Designing a minibinder against a SHOCT domain-containing protein

This site on a SHOCT domain-containing protein from Eubacteriales poses a mixed chemical problem: exposed hydrophobic loops lie beside strands bearing arginine, histidine and tryptophan. All structures and binding outcomes here were computed rather than measured.

Target sequence: MEKDYELVLKALGENTSTTNELLKILDSELSLPNIPTPTLGGEVFWNNIAEYGGWKLQQNMITHHARILNSDNVRIAWGTINGMIKAMDRMAAQLHKYEKKKKETSGDRITLMEELKKLKELLDIGAITQREYDEKKKRIMDQL

Starting binder: QNLYELMKNEKEVLKKIDEEDMEQLQIYAMSTFKKYGGNKEKMPPETLQILEFVKRIIKKYLQ

Modelled complex:
């Protein structure tokens, strides 16, 4: 299931150009599988370049490699600084789109079911953590 | 800038590094050694300073 990340990115995007661009960025920068990896958050050797919604884009002071950490300090992507900037921008845009749609929609049953599907898609691409997914899922399920 | 401050505080660095930090240090050491053929006389002084720091941290972390 750890390698389902790429399949989830495809499933998230019926707009294949955006998904394929993100997959290219992630694939082109790795000699090893891109597996979500716990970190201590970069207390040493890493500069925070950007932050969004608890996520951090960091660049290594010594090698100049870049990485994206989620709000639990799990590395979800790494590569060149330019590649990670593009990935961060795309992930931030997807999260913003989801949050905007949620504010505009009612709490009826069909809308809540669609929200659950999108929430799962965000989890599968790593845009939210398992903890965030469980909390938000509970809130949605309580409204059904 | 902040790297030189870290180079002065090796004990604090060792308390705060993780496995990915070690991978990055090893990548730097290997690529730098390869780039100059292991010849310290060809390395810029700043490069040599960072390399020697990196080697010390790797050694102490693996003890």
């Amino acid at each position: 299931m750890e390698k389902d990340y790429e399949l989830v990115l495809k499933a998230l995007g019926e707009n294949t150009s955006t998904t394929n661009e993100l997959l290219k960025i992630l694939d082109s920068e790795l000699s090893l599988p891109n597996i979500p990896t716990p970190t201590l958050g970069g207390e040493v050797f890493w500069n925070n370049i950007a932050e969004y919604g608890g996520w951090k884009l960091q660049q290594n002071m010594i090698t100049h490699h870049a990485r994206i950490l989620n709000s639990d300090n799990v590395r979800i992507a790494w590569g060149t600084i330019n590649g990670m900037i593009k990935a961060m921008d795309r992930m931030a845009a997807q999260l913003h789109k989801y949050e905007k749609k949620k504010k505009e929609t009612s709490g009826d049953r069909i809308t809540l079911m669609e929200e659950l599907k999108k929430l799962k898609e965000l989890l599968d691409i790593g845009a939210i953590t398992q903890r965030e997914y469980d909390e938000k899922k509970k809130r949605i399920m309580d409204q059904l | 800038q902040n790297l030189y401050e870290l180079m002065k505080n090796e004990k604090e660095v060792l308390k705060k590094i993780d496995e990915e930090d070690m991978e990055q240090l090893q990548i730097y050491a290997m690529s730098t050694f390869k780039k100059y053929g292991g010849n310290k006389e060809k390395m810029p002084p700043e490069t040599l300073q960072i390399l020697e720091f990196v080697k010390r941290i790797i050694k102490k972390y693996l003890q």

The starting binder surrounded target F45 with L3, L6, V13, I17, D21, L25 and F53, and covered target I62 with L3, Y28 and V54. Its third helix ran across the strands.

Trial 1 made E20->N and Q24->E in that helix. E20 had formed salt bridges with target R67 and R75, and Q24 a hydrogen bond with target T63. Predicted affinity was higher, and this became the current lead. N20 hydrogen-bonded to both arginines, while E24 added bonds to target H65 and W78. A carboxylate plausibly suited those ring donors, though neither mutation was tested alone.

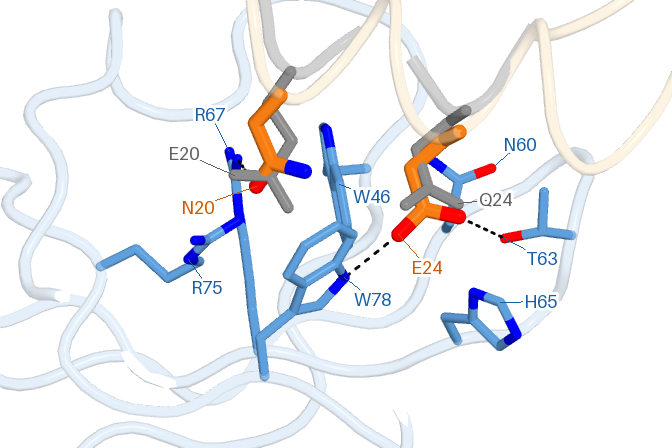
Q24->E and E20->N, with old side chains gray, new ones orange, and target residues including T63, H65, R67, R75 and W78 blue. Throughout, dashed lines are the polar contacts of just the one model drawn; only those that persist from model to model count as bonds in the text.

Trial 2 combined E23->Q, G38->L and N39->D. E23 had paired with target R75 and touched target W78; the other two, in a loop, had no lasting target contact. Computed binding went up, and all three were carried forward. Q23 hydrogen-bonded to target R75 and the loop stayed clear, while the bonds from N20 to target R75 and E24 to target W78 disappeared. The contacts did not explain the gain.

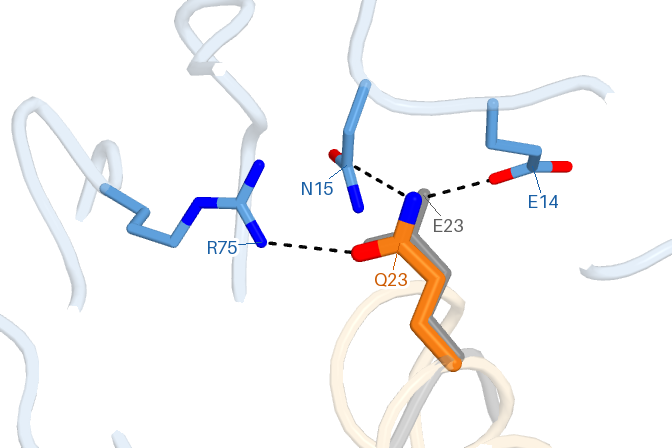
E23->Q near target R75, with the old binder laid onto the new pose.

Trial 3 tried Q23->S, F53->Y and I58->T. Q23 had bonded to target R75, F53 had rested against target F45, and I58 had no steady partner. Predicted binding was far weaker than the current lead's, and no reliable pose emerged. Added polarity in helix 4 may have disturbed packing.

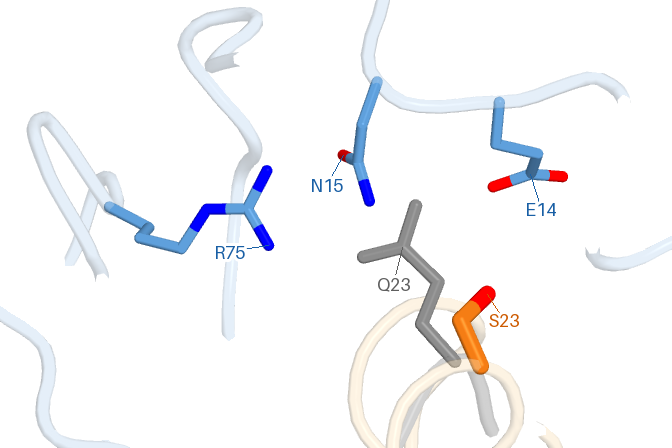
Q23->S near target R75, overlaid on the earlier pose.

Trial 4 paired I17->V, beside target F45, with E24->K, where the glutamate bonded to target T63 and H65. This was expected to reduce affinity greatly. V17 kept its contact, but K24 made neither bond and the binder shifted. Lysine cannot accept hydrogen bonds, which probably mattered here.

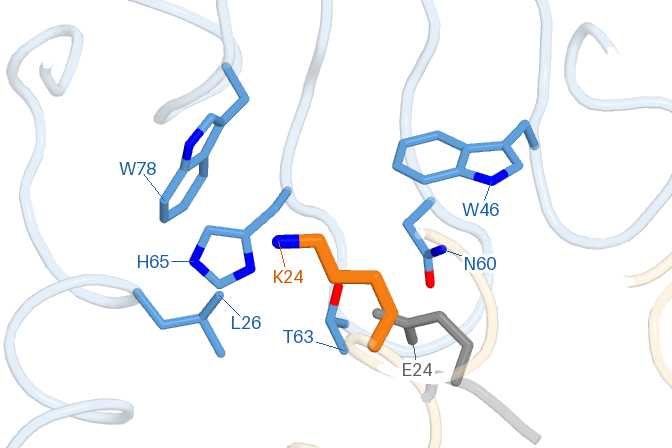
E24->K among target W46, N60, T63 and H65.

Trial 5 made L6->V and N20->H. L6 had touched target V44 and F45, and N20 had bonded to target R67. Predicted affinity was essentially unchanged, so the current lead stayed. H20 kept the bond and added contact with target W46 and W78, whereas V6 lost target V44. Gain and loss may have cancelled.

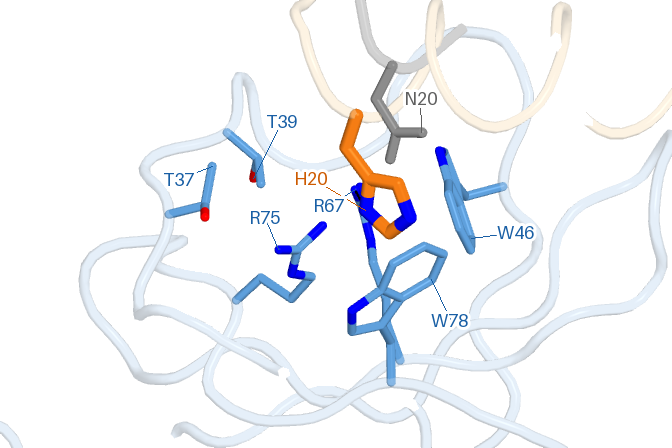
N20->H beside target W46, R67, R75 and W78.

Trial 6 introduced E19->R, at a position without steady target contact, and M30->F, where methionine touched target L12. Computed binding held about level, and neither was kept. R19 found no partner and F30 met target L23 instead, suggesting some tolerance at this edge.

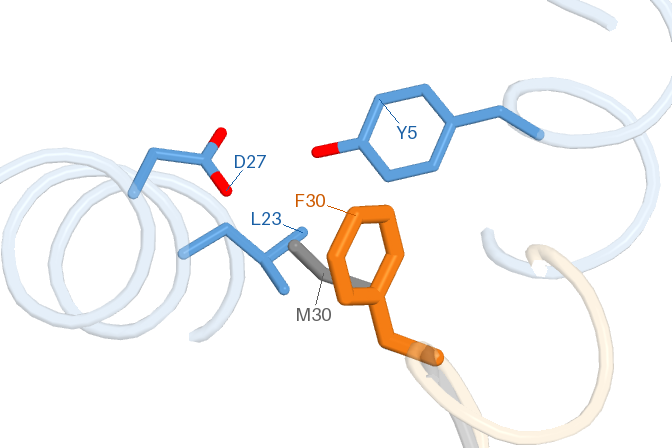
M30->F near target Y5, L23 and D27, with the old binder laid onto the new pose.

Trial 7 brought E24->W, M30->Q and K55->Y. E24 had bonded to target T63 and H65, M30 had touched target L12, and K55 had formed a salt bridge with target D4. The variant was expected to be a much weaker binder. The pose moved, with Q30 and Y55 reaching target L26 and W24 lying against the strands. The new contacts apparently could not replace the lost hydrogen bonds and salt bridge.

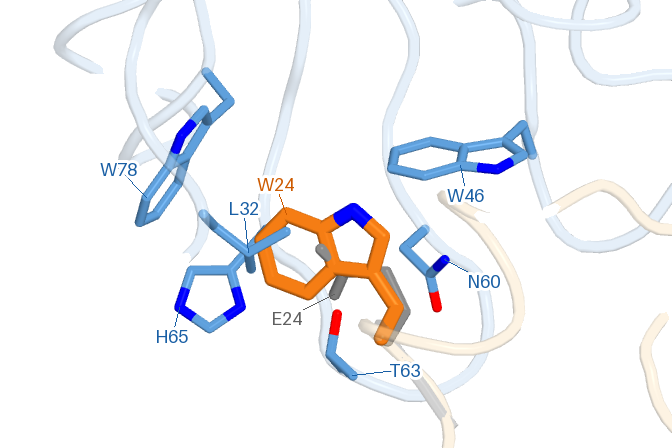
E24->W near target W46, T63, H65 and W78, with the old binder laid onto the new pose.

Trial 8 made I17->L, D18->S and F53->N. I17 and F53 had flanked target F45, while D18 bonded to the backbone of target L40. Predicted affinity was lower. In a different pose, L17 still touched target F45, S18 had no steady contact, and N53 bonded to the backbone of target T63. Losing two anchors together may have let the binder reorient.

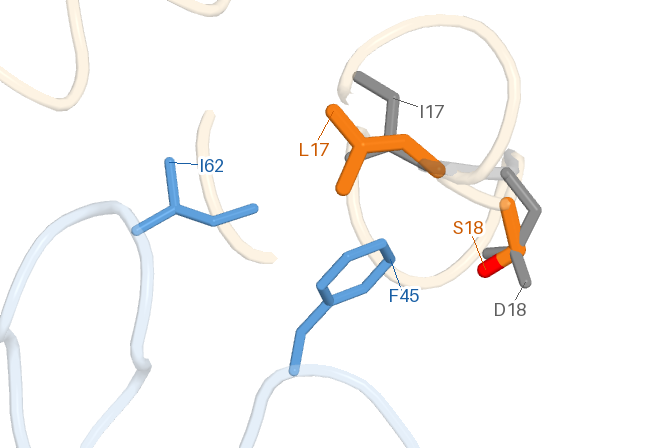
I17->L and D18->S with target F45 and I62, the old binder laid onto the new pose.

Trial 9 tested L3->F and N20->W. L3 had spanned target F45 and I62, and N20 had bonded to target R67. Computed binding went down sharply. F3 retained only target I62, and W20 left the arginines for target T37, P38 and T39. The indole was perhaps too large for the asparagine's place.

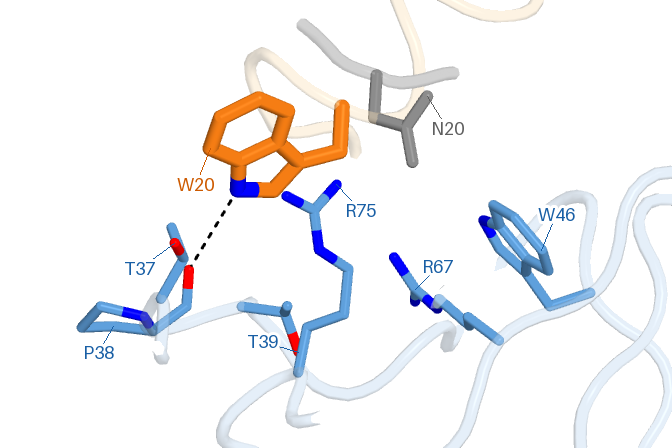
N20->W with target T37, P38, T39, R67 and R75.

Trial 10 joined Q23->D, at the bond to target R75, with Y28->F, against target I62. Predicted binding was weaker. F28 preserved its contact, but D23 held no partner. Aspartate may have been too short to reach, although the missing tyrosine hydroxyl could also have contributed.

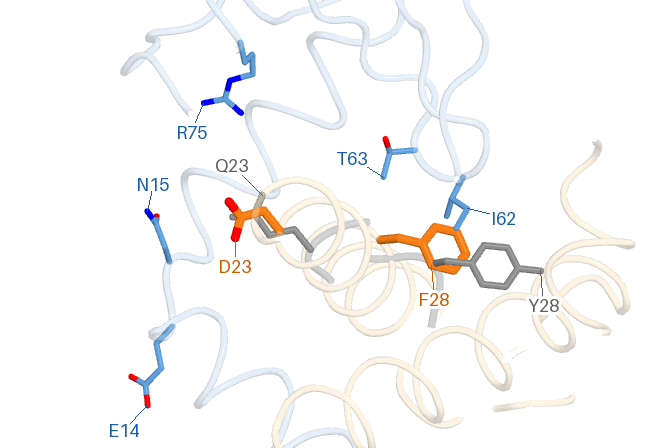
Y28->F and Q23->D near target I62, T63 and R75.

Trial 11 combined I17->V, I50->E and I58->V. I17 had contacted target F45, I50 had only grazed target I62, and I58 lay off the interface. Predicted affinity was far lower, and the binder could not be placed with confidence. A charge at position 50, near hydrophobic surface, was one plausible cause.

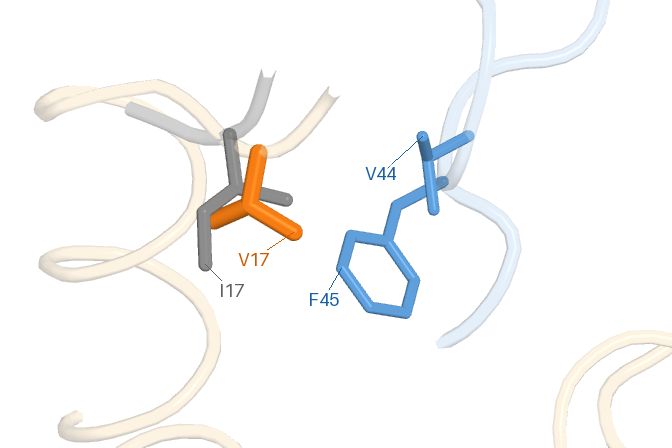
I17->V beside target V44 and F45.

Trial 12 made L6->S, V13->L and K16->E, at residues that together covered target E43, V44 and F45. These mutations were expected to reduce affinity severely, and the pose was uncertain. Serine probably removed hydrophobic cover, while E16 may have repelled target E43.

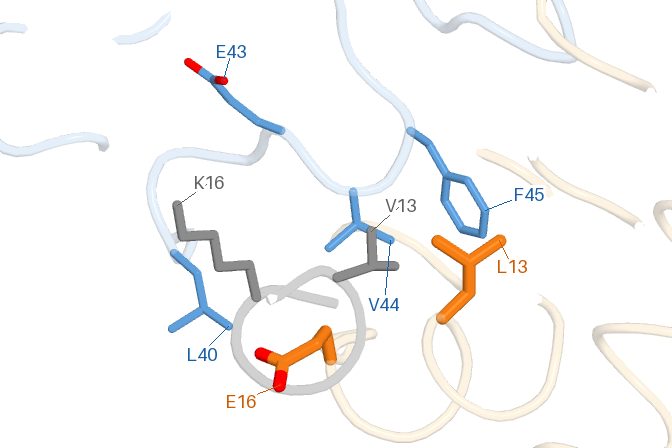
K16->E and V13->L near target E43, V44 and F45.

Trial 13 tried N20->F, where asparagine bonded to target R67, and L25->F, where leucine lay against target F45. Computed binding dropped steeply, with no dependable model of the complex. A phenyl ring could not keep the hydrogen bond at 20 and may have crowded position 25.

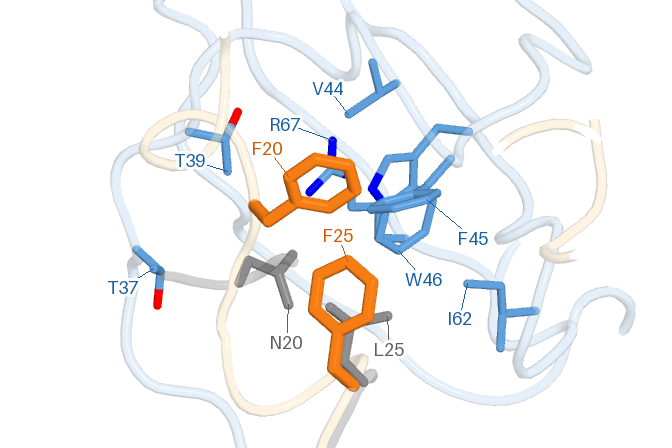
N20->F and L25->F near target F45, W46 and R67, overlaid on the earlier pose.

Trial 14 introduced Q23->R, L25->R and F53->I. Q23 had bonded to target R75, and the other two had pressed against target F45. Predicted binding was much weaker, and no convincing pose was found. Arginine likely suited neither a positive neighbour nor a hydrophobic cluster.

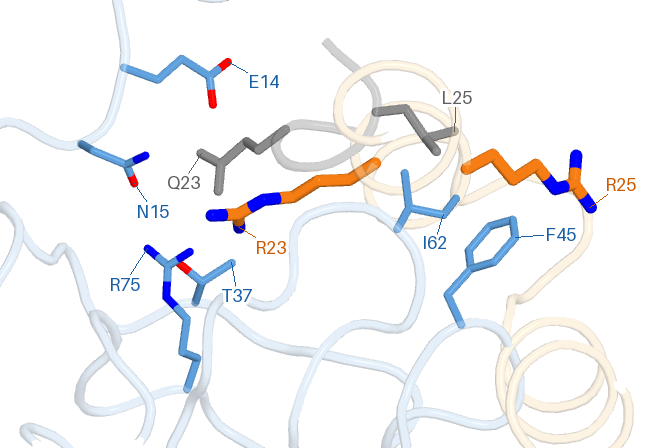
L25->R and Q23->R near target F45, I62 and R75, overlaid on the earlier pose.

Trial 15 paired L3->F, over target F45 and I62, with M30->K, beside target L12. The result was expected to be a weaker binder. The pose shifted; F3 kept both contacts, while K30 made no lasting one. Lost hydrophobic contact at 30 or extra bulk at 3 could have been responsible.

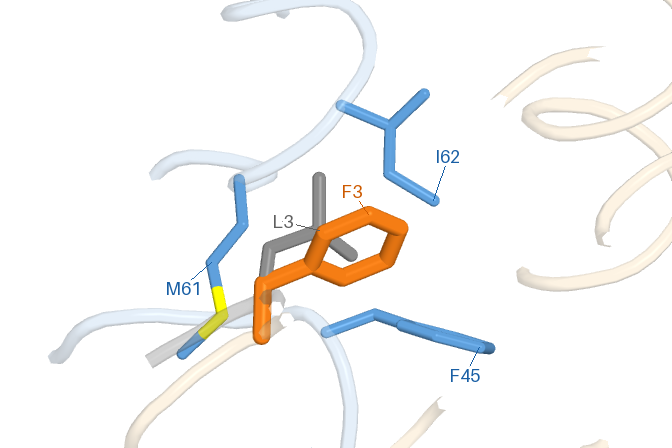
L3->F with target F45, M61 and I62.

Trial 16 made K16->F and N20->Q. K16 had lain along target E43 and V44, and N20 had bonded to target R67. Computed binding went down. F16 kept the same neighbours and Q20 bonded to both target R67 and R75, but Q23 lost its bond to the latter. The two glutamines may have competed, though the contacts gave no clear explanation.

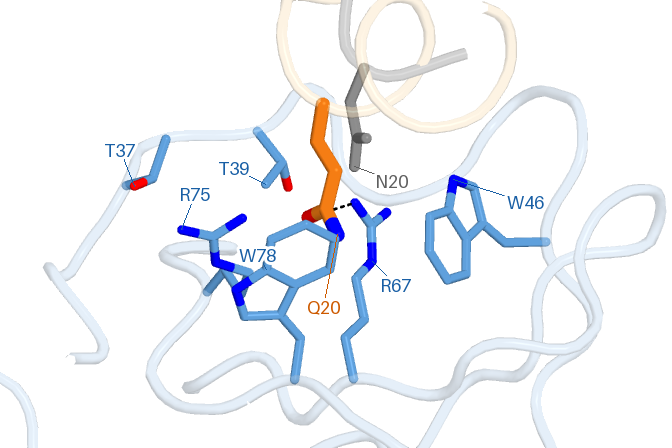
N20->Q beside target W46, R67 and R75.

Trial 17 combined I17->S, D18->A and D21->G. I17 and D21 had touched target F45, with D18 bonding to the backbone of target L40 and D21 to target W46. Predicted affinity was far lower, and the binder's placement was unresolved. The smaller residues presumably gave up these interactions, and glycine may have loosened helix 3.

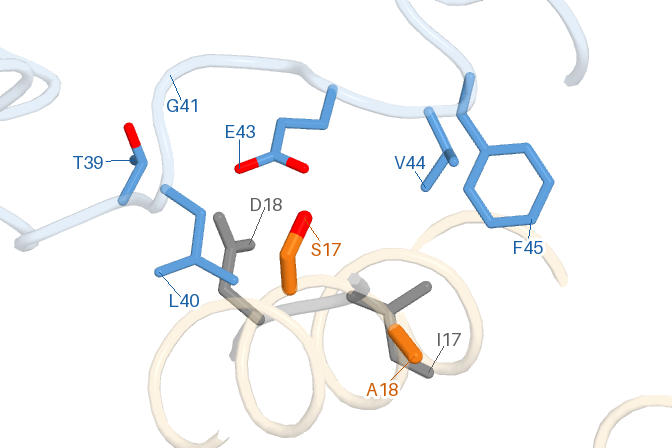
I17->S and D18->A near target T39, L40 and F45, overlaid on the earlier pose.

The best design overall came from trial 2 and carried E20->N, E23->Q, Q24->E, G38->L and N39->D. Its interface was modelled with confidence, and it was expected to be a much stronger binder than the start.

Final binder: QNLYELMKNEKEVLKKIDENDMQELQIYAMSTFKKYGLDKEKMPPETLQILEFVKRIIKKYLQ

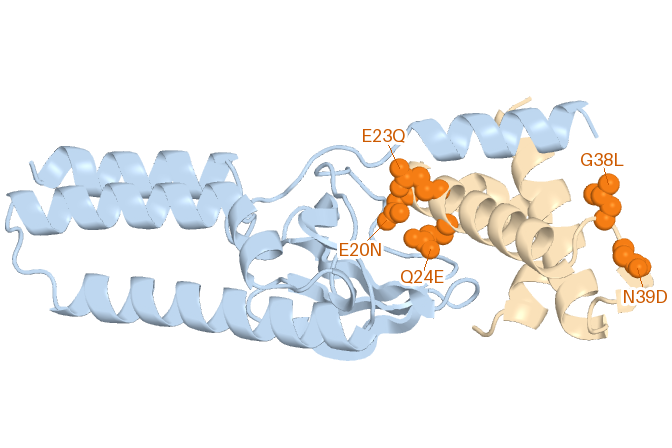
The final complex, with the target pale blue, the binder pale orange, and side chains that differ from the start as orange spheres.

Because mutations always came in groups, the preferences at single positions remain inferences. The predictions favored hydrophobic cover over target F45 and I62, supplied by binder L3, L6, V13, I17, L25, Y28, F53 and V54, with D18 and D21 hydrogen-bonding at its rim. Against the strands they favored hydrogen-bond acceptors: glutamate at 24 for target T63 and H65, glutamine at 23 for target R75, and a compact asparagine, or perhaps histidine, at 20 for target R67. Position 30 appeared to suit a hydrophobic side chain. They disfavored variants that put charge, polarity or extra bulk into the hydrophobic cluster, phenylalanine or tryptophan at 20, lysine or tryptophan at 24, or an acid facing target E43.